# Substitutions in a minibinder against rifampin ADP-ribosylating transferase

The target was rifampin ADP-ribosylating transferase.

Target sequence: MVKDWIPISHDNYKQVQGPFYHGTKANLAIGDLLTTGFISHFEDGRILKHIYFSALMEPAVWGAELAMSLSGLEGRGYIYIVEPTGPFEDDPNLTNKRFPGNPTQSYRTCEPLRIVGVVEDWEGHPVELIRGMLDSLEDLKRRGLHIIED

Starting binder sequence: GKKEIIKEILSLVRPYLNEEQRKAAEDLYDYVMENIDTDPDIDEAIAILLKLFGEVRSLLPKEVKKKFREKSIELIKEEKMPSAFISLANN

Predicted complex (target, then binder):
């Protein structure tokens, strides 16, 4: 029952089972550690303290595609199977805003993610859908509604 | 409008959702439908719902997948998608 949902925090994160995915523009190798410190595409000069990942594929697909497009890179990006090396919590940008829960199974951590696998057989979104999303993100930036809780 | 588009997308993907996915999607869908005309920030819930629908994209038969893509594009043209995707865009 939704009333019994307990948010994931540093106190209870170990109960969450993988596999976990991270979609990115970075070309990484199995065994690499992905660390914090990404520079925000939307807030000039902001250095992010968290790495974002999910137990569902769809957020990772969007992450790979949007990161590539916003960086002006050609290609669909990369999706990795990752293993958190420390505590993690629900992504506050995607959880508990209008309803209790974490339906996209989205998480964030301040500790490195270990790359433990590569997802090669995944389907990207149609170009028209990606373009529409990019237009929406640009509109949010123009309206000052682009700030994430990091 | 966007209510009908969202309803159509759910009908397309519902047969391919497992029991857990279906409950999550239908609970959020019900929330969206009850609040779409009154909550000025309903965009975030719609964006999350689209991610849930998209989780089964690869399972859809060709003809169903074509309709799903067309309706998804139609929806994003009518609805500005919210900050929920921004955290992913920095990856």
């Amino acid at each position: 029952m939704v009333k019994d949902w307990i948010p994931i925090s540093h106190d209870n994160y170990k109960q969450v089972q993988g596999p976990f995915y991270h979609g990115t523009k970075a070309n990484l190798a199995i065994g690499d550690l992905l660390t914090t410190g990404f520079i925000s595409h939307f807030e000039d000069g902001r250095i992010l303290k968290h790495i974002y990942f999910s137990a569902l594929m769809e957020p990772a697909v969007w992450g790979a595609e949007l990161a590539m497009s916003l960086s002006g890179l050609e290609g669909r990006g990369y999706i990795y199977i990752v293993e958190p090396t420390g505590p993690f919590e629900d992504d506050p940008n995607l959880t508990n805003k209008r309803f209790p829960g974490n339906p996209t199974q989205s998480y964030r951590t301040c500790e490195p993610l270990r790359i433990v696998g590569v997802v090669e057989d995944w389907e990207g979104h149609p170009v028209e859908l990606i373009r529409g999303m990019l237009d929406s993100l640009e509109d949010l930036k123009r309206r000052g509604l682009h700030i994430i809780e990091d | 409008g966007k209510k009908e588009i969202i309803k159509e997308i759910l009908s397309l993907v519902r047969p391919y959702l497992n029991e857990e996915q279906r409950k999550a999607a239908e609970d959020l869908y019900d929330y969206v439908m009850e609040n779409i005309d009154t909550d000025p920030d309903i965009d975030e819930a719609i964006a999350i719902l689209l991610k849930l629908f998209g989780e089964v994209r690869s399972l859809l038969p060709k003809e169903v997948k074509k309709k799903f893509r067309e309706k998804s594009i139609e929806l994003i043209k009518e609805e500005k998608m919210p900050s929920a995707f921004i955290s992913l865009a920095n990856n």

All structures and binding effects here were computed rather than measured, so experiments might show otherwise.

## 1. Arg57→Leu

Note on Arg57→Leu: predicted binding fell sharply from that of the starting design. In binder helix 3, Arg57 had formed a salt bridge with target Glu58, rested against His125 and hydrogen-bonded to the backbone of Glu123 and Gly124. Leucine offers neither charge nor side-chain donors, which probably explains why the mutant could not be placed reliably.

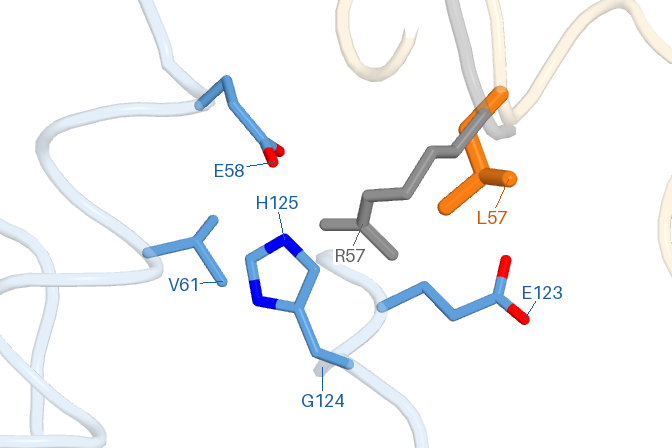
Binder Arg57→Leu, with the old side chain gray, the new one orange, and target Glu58, Glu123, Gly124 and His125 blue. Dashes in these pictures mark polar contacts in a single prediction; the text goes by what most predictions agree on, which may be fewer bonds.

## 2. Lys80→His

Lys80→His, compared with the incumbent (the best design so far), was predicted to preserve affinity. The loop lysine had only grazed target Ser136 and Asp139. Histidine added a hydrogen bond to Asp139, without evident benefit.

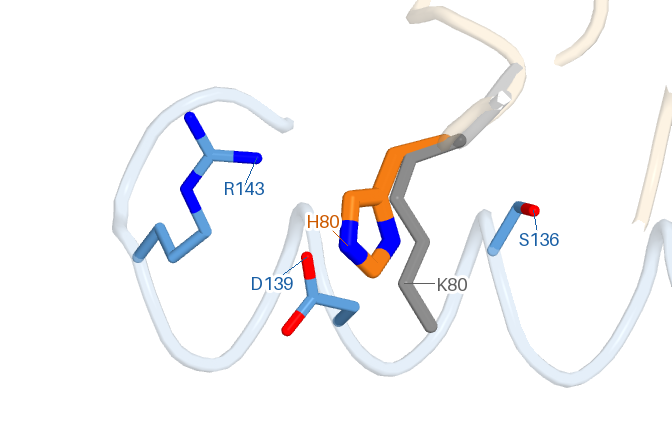
Binder Lys80→His beside target Ser136, Asp139 and Arg143.

## 3. Asn91→Val

The short version for Asn91→Val: no expected change in binding. The binder's terminal asparagine had contacted target His22 and hydrogen-bonded to Gly23 and Thr24. Valine gave up those bonds and lay against target His22 and Phe38, so nonpolar contact may have offset the loss.

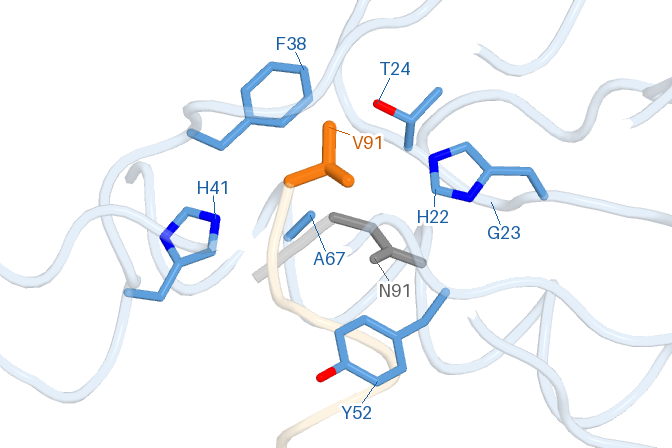
Binder Asn91→Val among target His22, Gly23, Thr24 and Phe38.

## 4. Asp39→Tyr

Within the binder, Asp39→Tyr greatly decreased predicted affinity. This loop aspartate had only brushed target Arg98, yet the mutant had no dependable bound arrangement. A bulky ring may be poorly tolerated here, but so slight a contact left the drop largely unexplained.

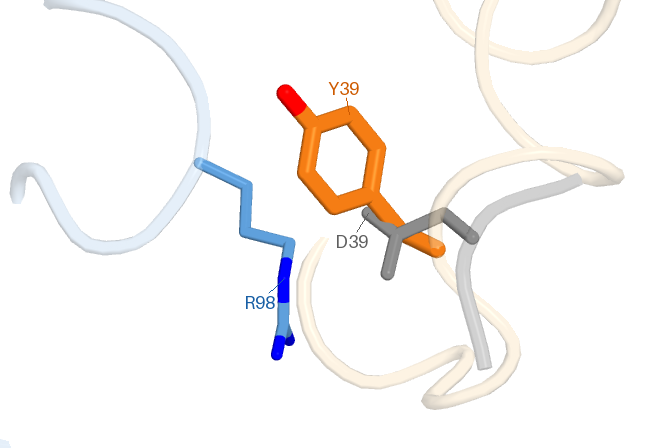
Binder Asp39→Tyr near target Arg98.

## 5. Met81→Asn

Carrying Met81→Asn, the binder was predicted to bind far better and became the incumbent. In the loop before helix 5, methionine had rested on target Met133 and Ser136, its backbone bonding to Ser136. Asparagine merely skimmed target Leu140, but the backbones of binder Glu79 and Lys80 gained hydrogen bonds to target Ser136 and Arg143, respectively. Binder Arg57 also gained one to target His125. The small polar residue probably helped indirectly, by letting the loop settle differently.

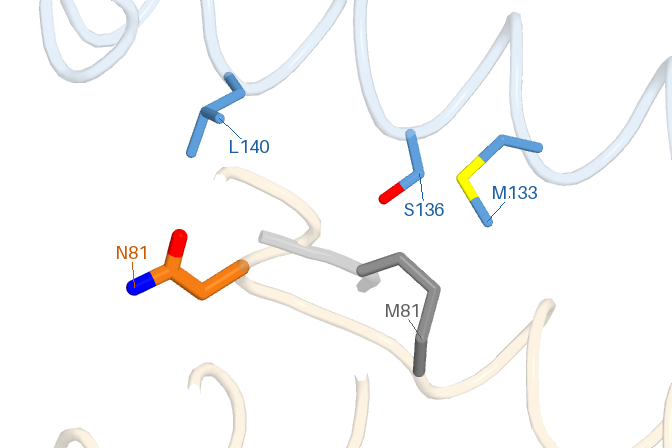
Binder Met81→Asn with target Met133, Ser136 and Leu140.

## 6. Asn81→Phe

For the binder carrying Asn81→Phe, modelled association was strongly disfavored relative to the incumbent. Phenylalanine restored contact with target Met133, while binder Glu79 and Lys80 lost their new backbone bonds. As with methionine, a large hydrophobic side chain seemed to hold the loop in a less useful position.

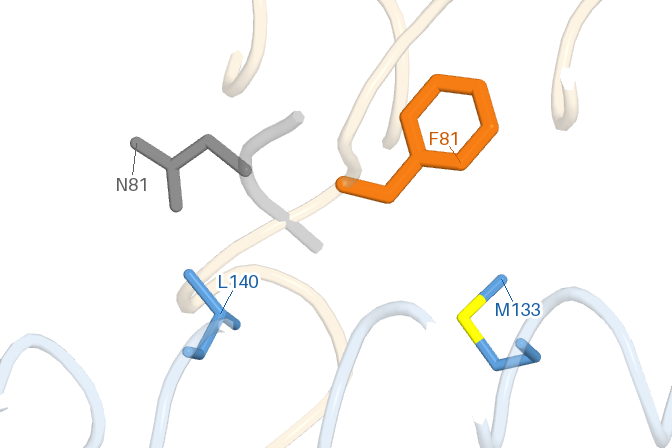
Binder Asn81→Phe with target Met133 and Leu140.

## 7. Glu55→Tyr

Note on Glu55→Tyr: computed binding went down steeply. From helix 3, glutamate had lain against target Leu56 and Met57 and hydrogen-bonded to the backbone of Met57 and Glu58. The mutant's placement was uncertain. A carboxylate suits neighboring backbone amides, and tyrosine probably could not reproduce that fit.

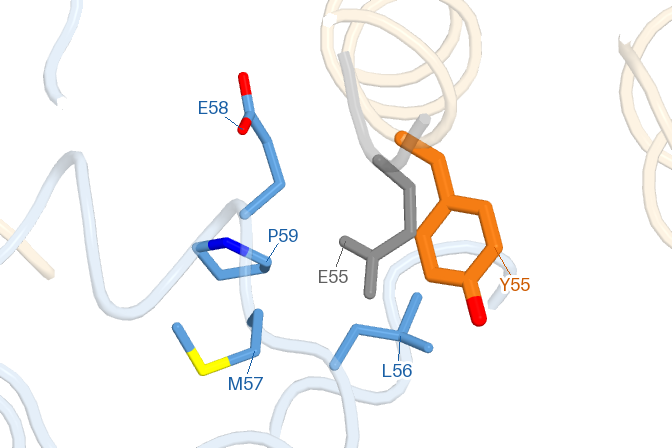
Binder Glu55→Tyr beside target Leu56, Met57 and Glu58.

## 8. Arg57→Thr

Arg57→Thr, compared with the incumbent, was predicted to reduce affinity severely. Arginine had by now made salt bridges with target Glu58 and Glu123, alongside its hydrogen bonds. Threonine, like leucine, yielded no reliable complex, suggesting that polarity could not replace arginine's reach and charge.

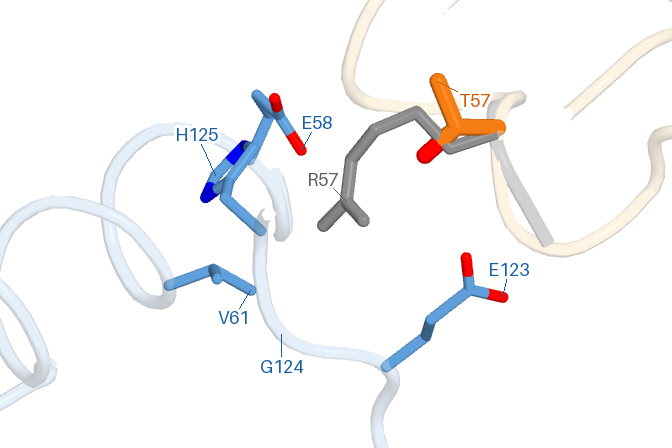
Binder Arg57→Thr, laid onto the earlier design's pose, with target Glu58, Glu123, Gly124 and His125.

## 9. Asn91→Leu

The short version for Asn91→Leu: worse predicted binding. Leucine lost the terminal hydrogen bonds and scarcely reached target His22 and Thr24. Elsewhere, binder Asp39 lost a salt bridge to target Arg98, and binder Glu79 its bond to target Ser136. Leucine apparently lacked valine's compensating packing, although valine was tested in an earlier design.

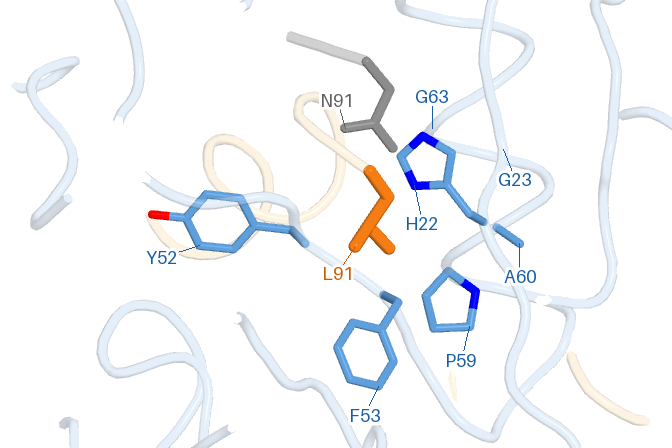
Binder Asn91→Leu, with the old binder laid onto the new pose, near target His22, Gly23 and Tyr52.

## 10. Ala45→Gly

Within the binder, Ala45→Gly left computed affinity about the same. Removing this helix 3 methyl group loosened contact with target Phe99, while binder Tyr31 gained contact with target Pro100. Binder Asp39 again lost its salt bridge, which therefore seemed dispensable.

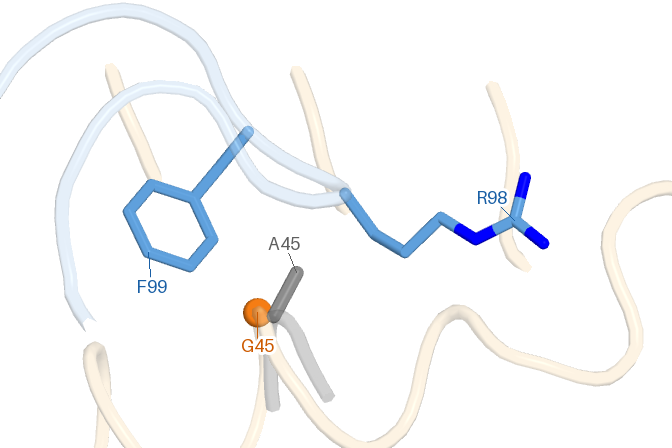
Binder Ala45→Gly beside target Arg98 and Phe99.

## 11. Ser58→Asn

Carrying Ser58→Asn, the binder was expected to bind far worse than the incumbent. Either residue at this helix 3 position only grazed target Glu123, but packing was lost between binder Glu55 and target Met57, and between binder Lys65 and target Glu123. The larger side chain may have disturbed its neighbors, though these contacts hardly explained so large a fall.

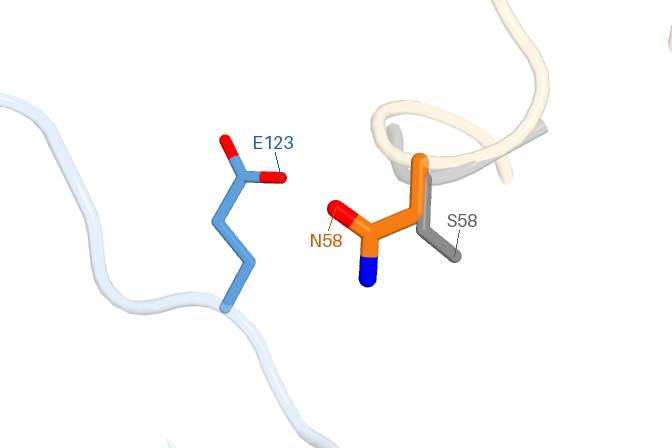
Binder Ser58→Asn near target Glu123.

## 12. Tyr31→Gln

For the binder carrying Tyr31→Gln, predicted association was heavily disfavored. The helix 2 tyrosine had leaned on target Arg98 and Phe99 and hydrogen-bonded to the Arg98 backbone. No trustworthy placement emerged for the mutant. Glutamine can also form hydrogen bonds, so the ring's surface and reach probably mattered.

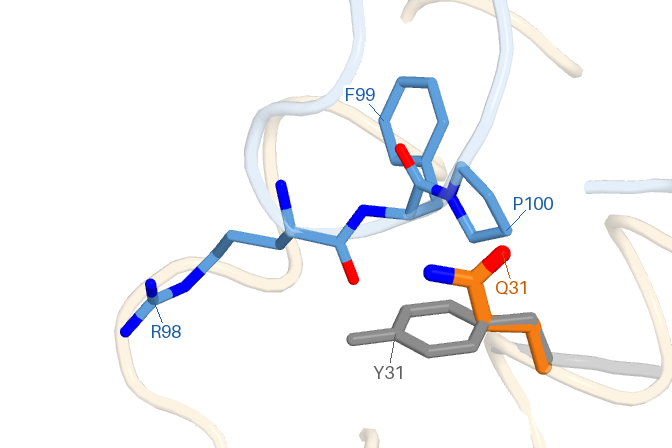
Binder Tyr31→Gln, laid onto the earlier design's pose, with target Arg98, Phe99 and Pro100.

## 13. Lys51→Leu

Note on Lys51→Leu: predicted binding went up, and this mutant became the incumbent. The helix 3 lysine had contacted target Glu58, Pro59 and Thr104. Leucine kept Glu58 and Thr104 and exchanged Pro59 for Trp62, whose ring plausibly suited a nonpolar partner. Binder Ala84 and Phe85 also gained contact with target Leu94 and Leu137, respectively, although binder Asp41 lost its salt bridge to target Arg98.

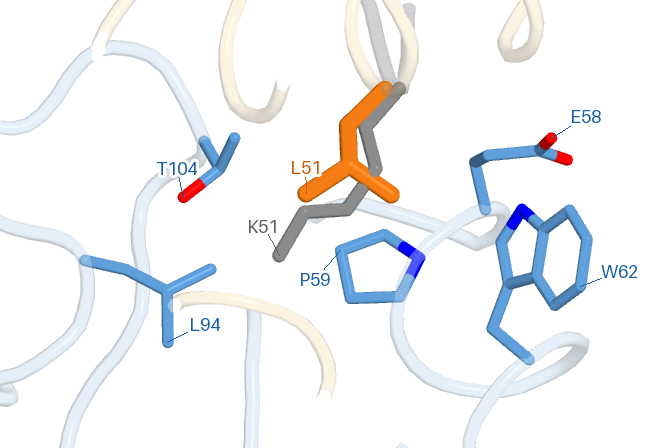
Binder Lys51→Leu among target Glu58, Pro59, Trp62 and Thr104.

## 14. Asp27→Asn

Asp27→Asn, compared with the incumbent, was predicted to maintain affinity. Both residues made only glancing contact with target Phe99 from helix 2, so the charge appeared to matter little.

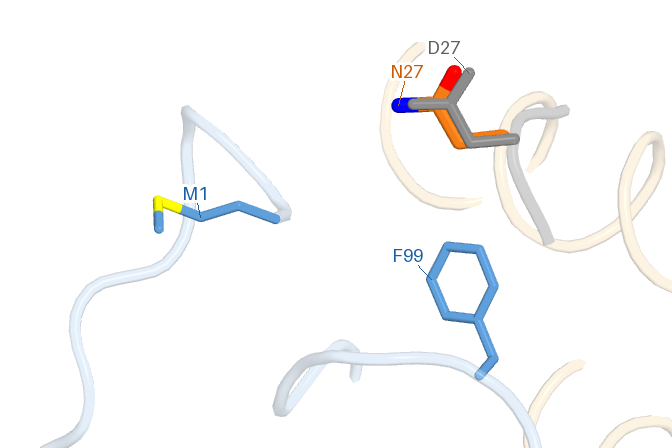
Binder Asp27→Asn with target Met1 and Phe99.

## 15. Ser83→Ala

The short version for Ser83→Ala: much the same modelled binding. In helix 5, serine had lightly touched target Lys97 and Leu140, and alanine kept only the latter contact. The hydroxyl seemed to contribute little.

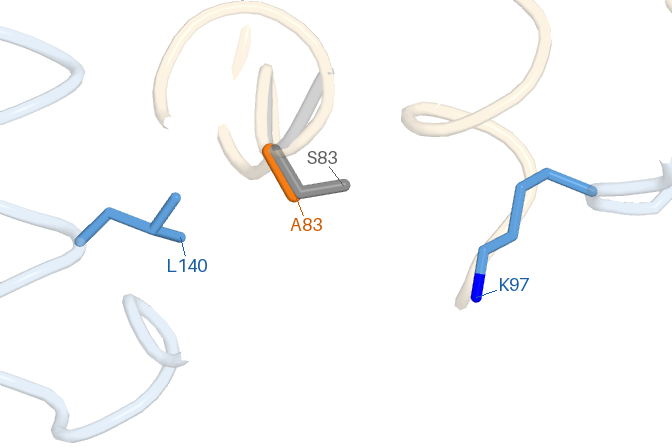
Binder Ser83→Ala with target Lys97 and Leu140.

## 16. Asn81→Asp

Within the binder, Asn81→Asp did not appreciably alter predicted affinity. Asparagine had come to rest against target Leu140, which aspartate only skimmed. Their similar results supported the inference that this loop position preferred a small polar residue, charged or not.

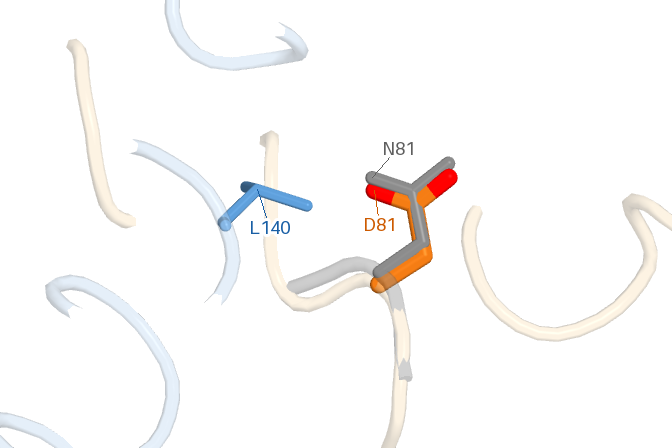
Binder Asn81→Asp near target Leu140.

## 17. Ala84→Thr

Carrying Ala84→Thr, the binder was predicted to bind like the incumbent. In helix 5, threonine kept alanine's contact with target Leu94 and added Lys97, while binder Phe85 lost contact with target Leu66. The gain and loss may have cancelled.

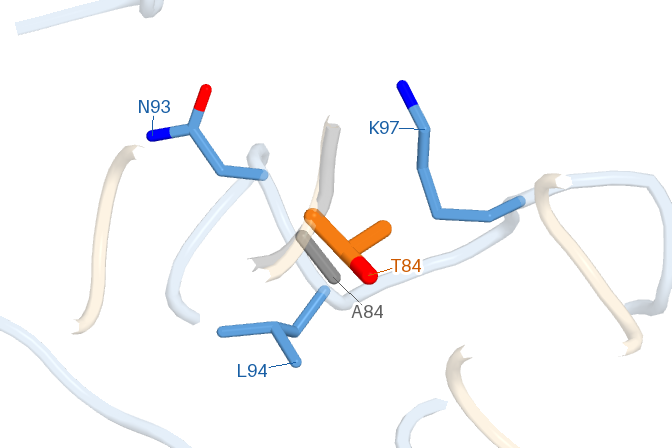
Binder Ala84→Thr beside target Asn93, Leu94 and Lys97.

## The resulting design

The best design carried Met81→Asn and Lys51→Leu. It had a confidently modelled interface and was predicted to bind far better than the start.

Final binder sequence: GKKEIIKEILSLVRPYLNEEQRKAAEDLYDYVMENIDTDPDIDEAIAILLLLFGEVRSLLPKEVKKKFREKSIELIKEEKNPSAFISLANN

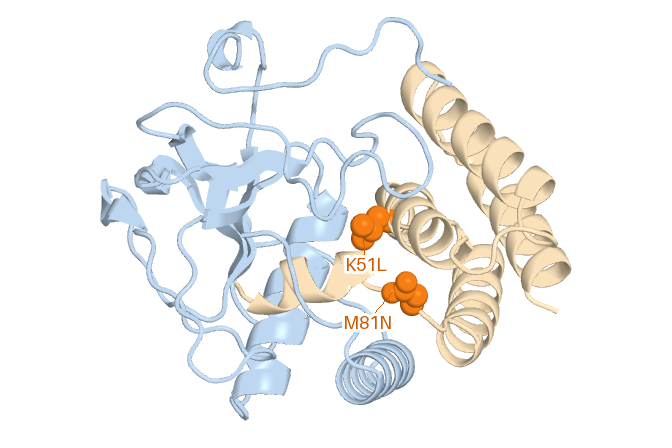
The final complex, with the target pale blue, the binder pale orange, and the substituted Leu51 and Asn81 side chains as orange spheres.

## What this target wants from a binder

The predictions favored keeping binder Arg57, long and positive, against target Glu58 and Glu123; binder Glu55, a carboxylate, against the target backbone at Met57 and Glu58; and binder Tyr31, an aromatic hydrogen-bond donor, against target Arg98 and Phe99. They preferred nonpolar leucine to lysine at binder position 51, beside target Trp62, and small polar asparagine or aspartate at binder position 81.

Binder Ile73 and Ile76 covered target Leu129, while binder Phe85 and Ile86 met a hydrophobic surface including target Phe42, Trp62 and Leu137. These positions were never substituted, so only their contacts argued for keeping them nonpolar.

Binder positions 27, 45, 80, 83 and 84 tolerated the substitutions tried, and position 91 accepted valine, all without predicted gain. The predictions argued against large hydrophobic residues at binder position 81, tyrosine at 39, asparagine at 58 and leucine at 91, and against every replacement tried for Tyr31, Glu55 and Arg57.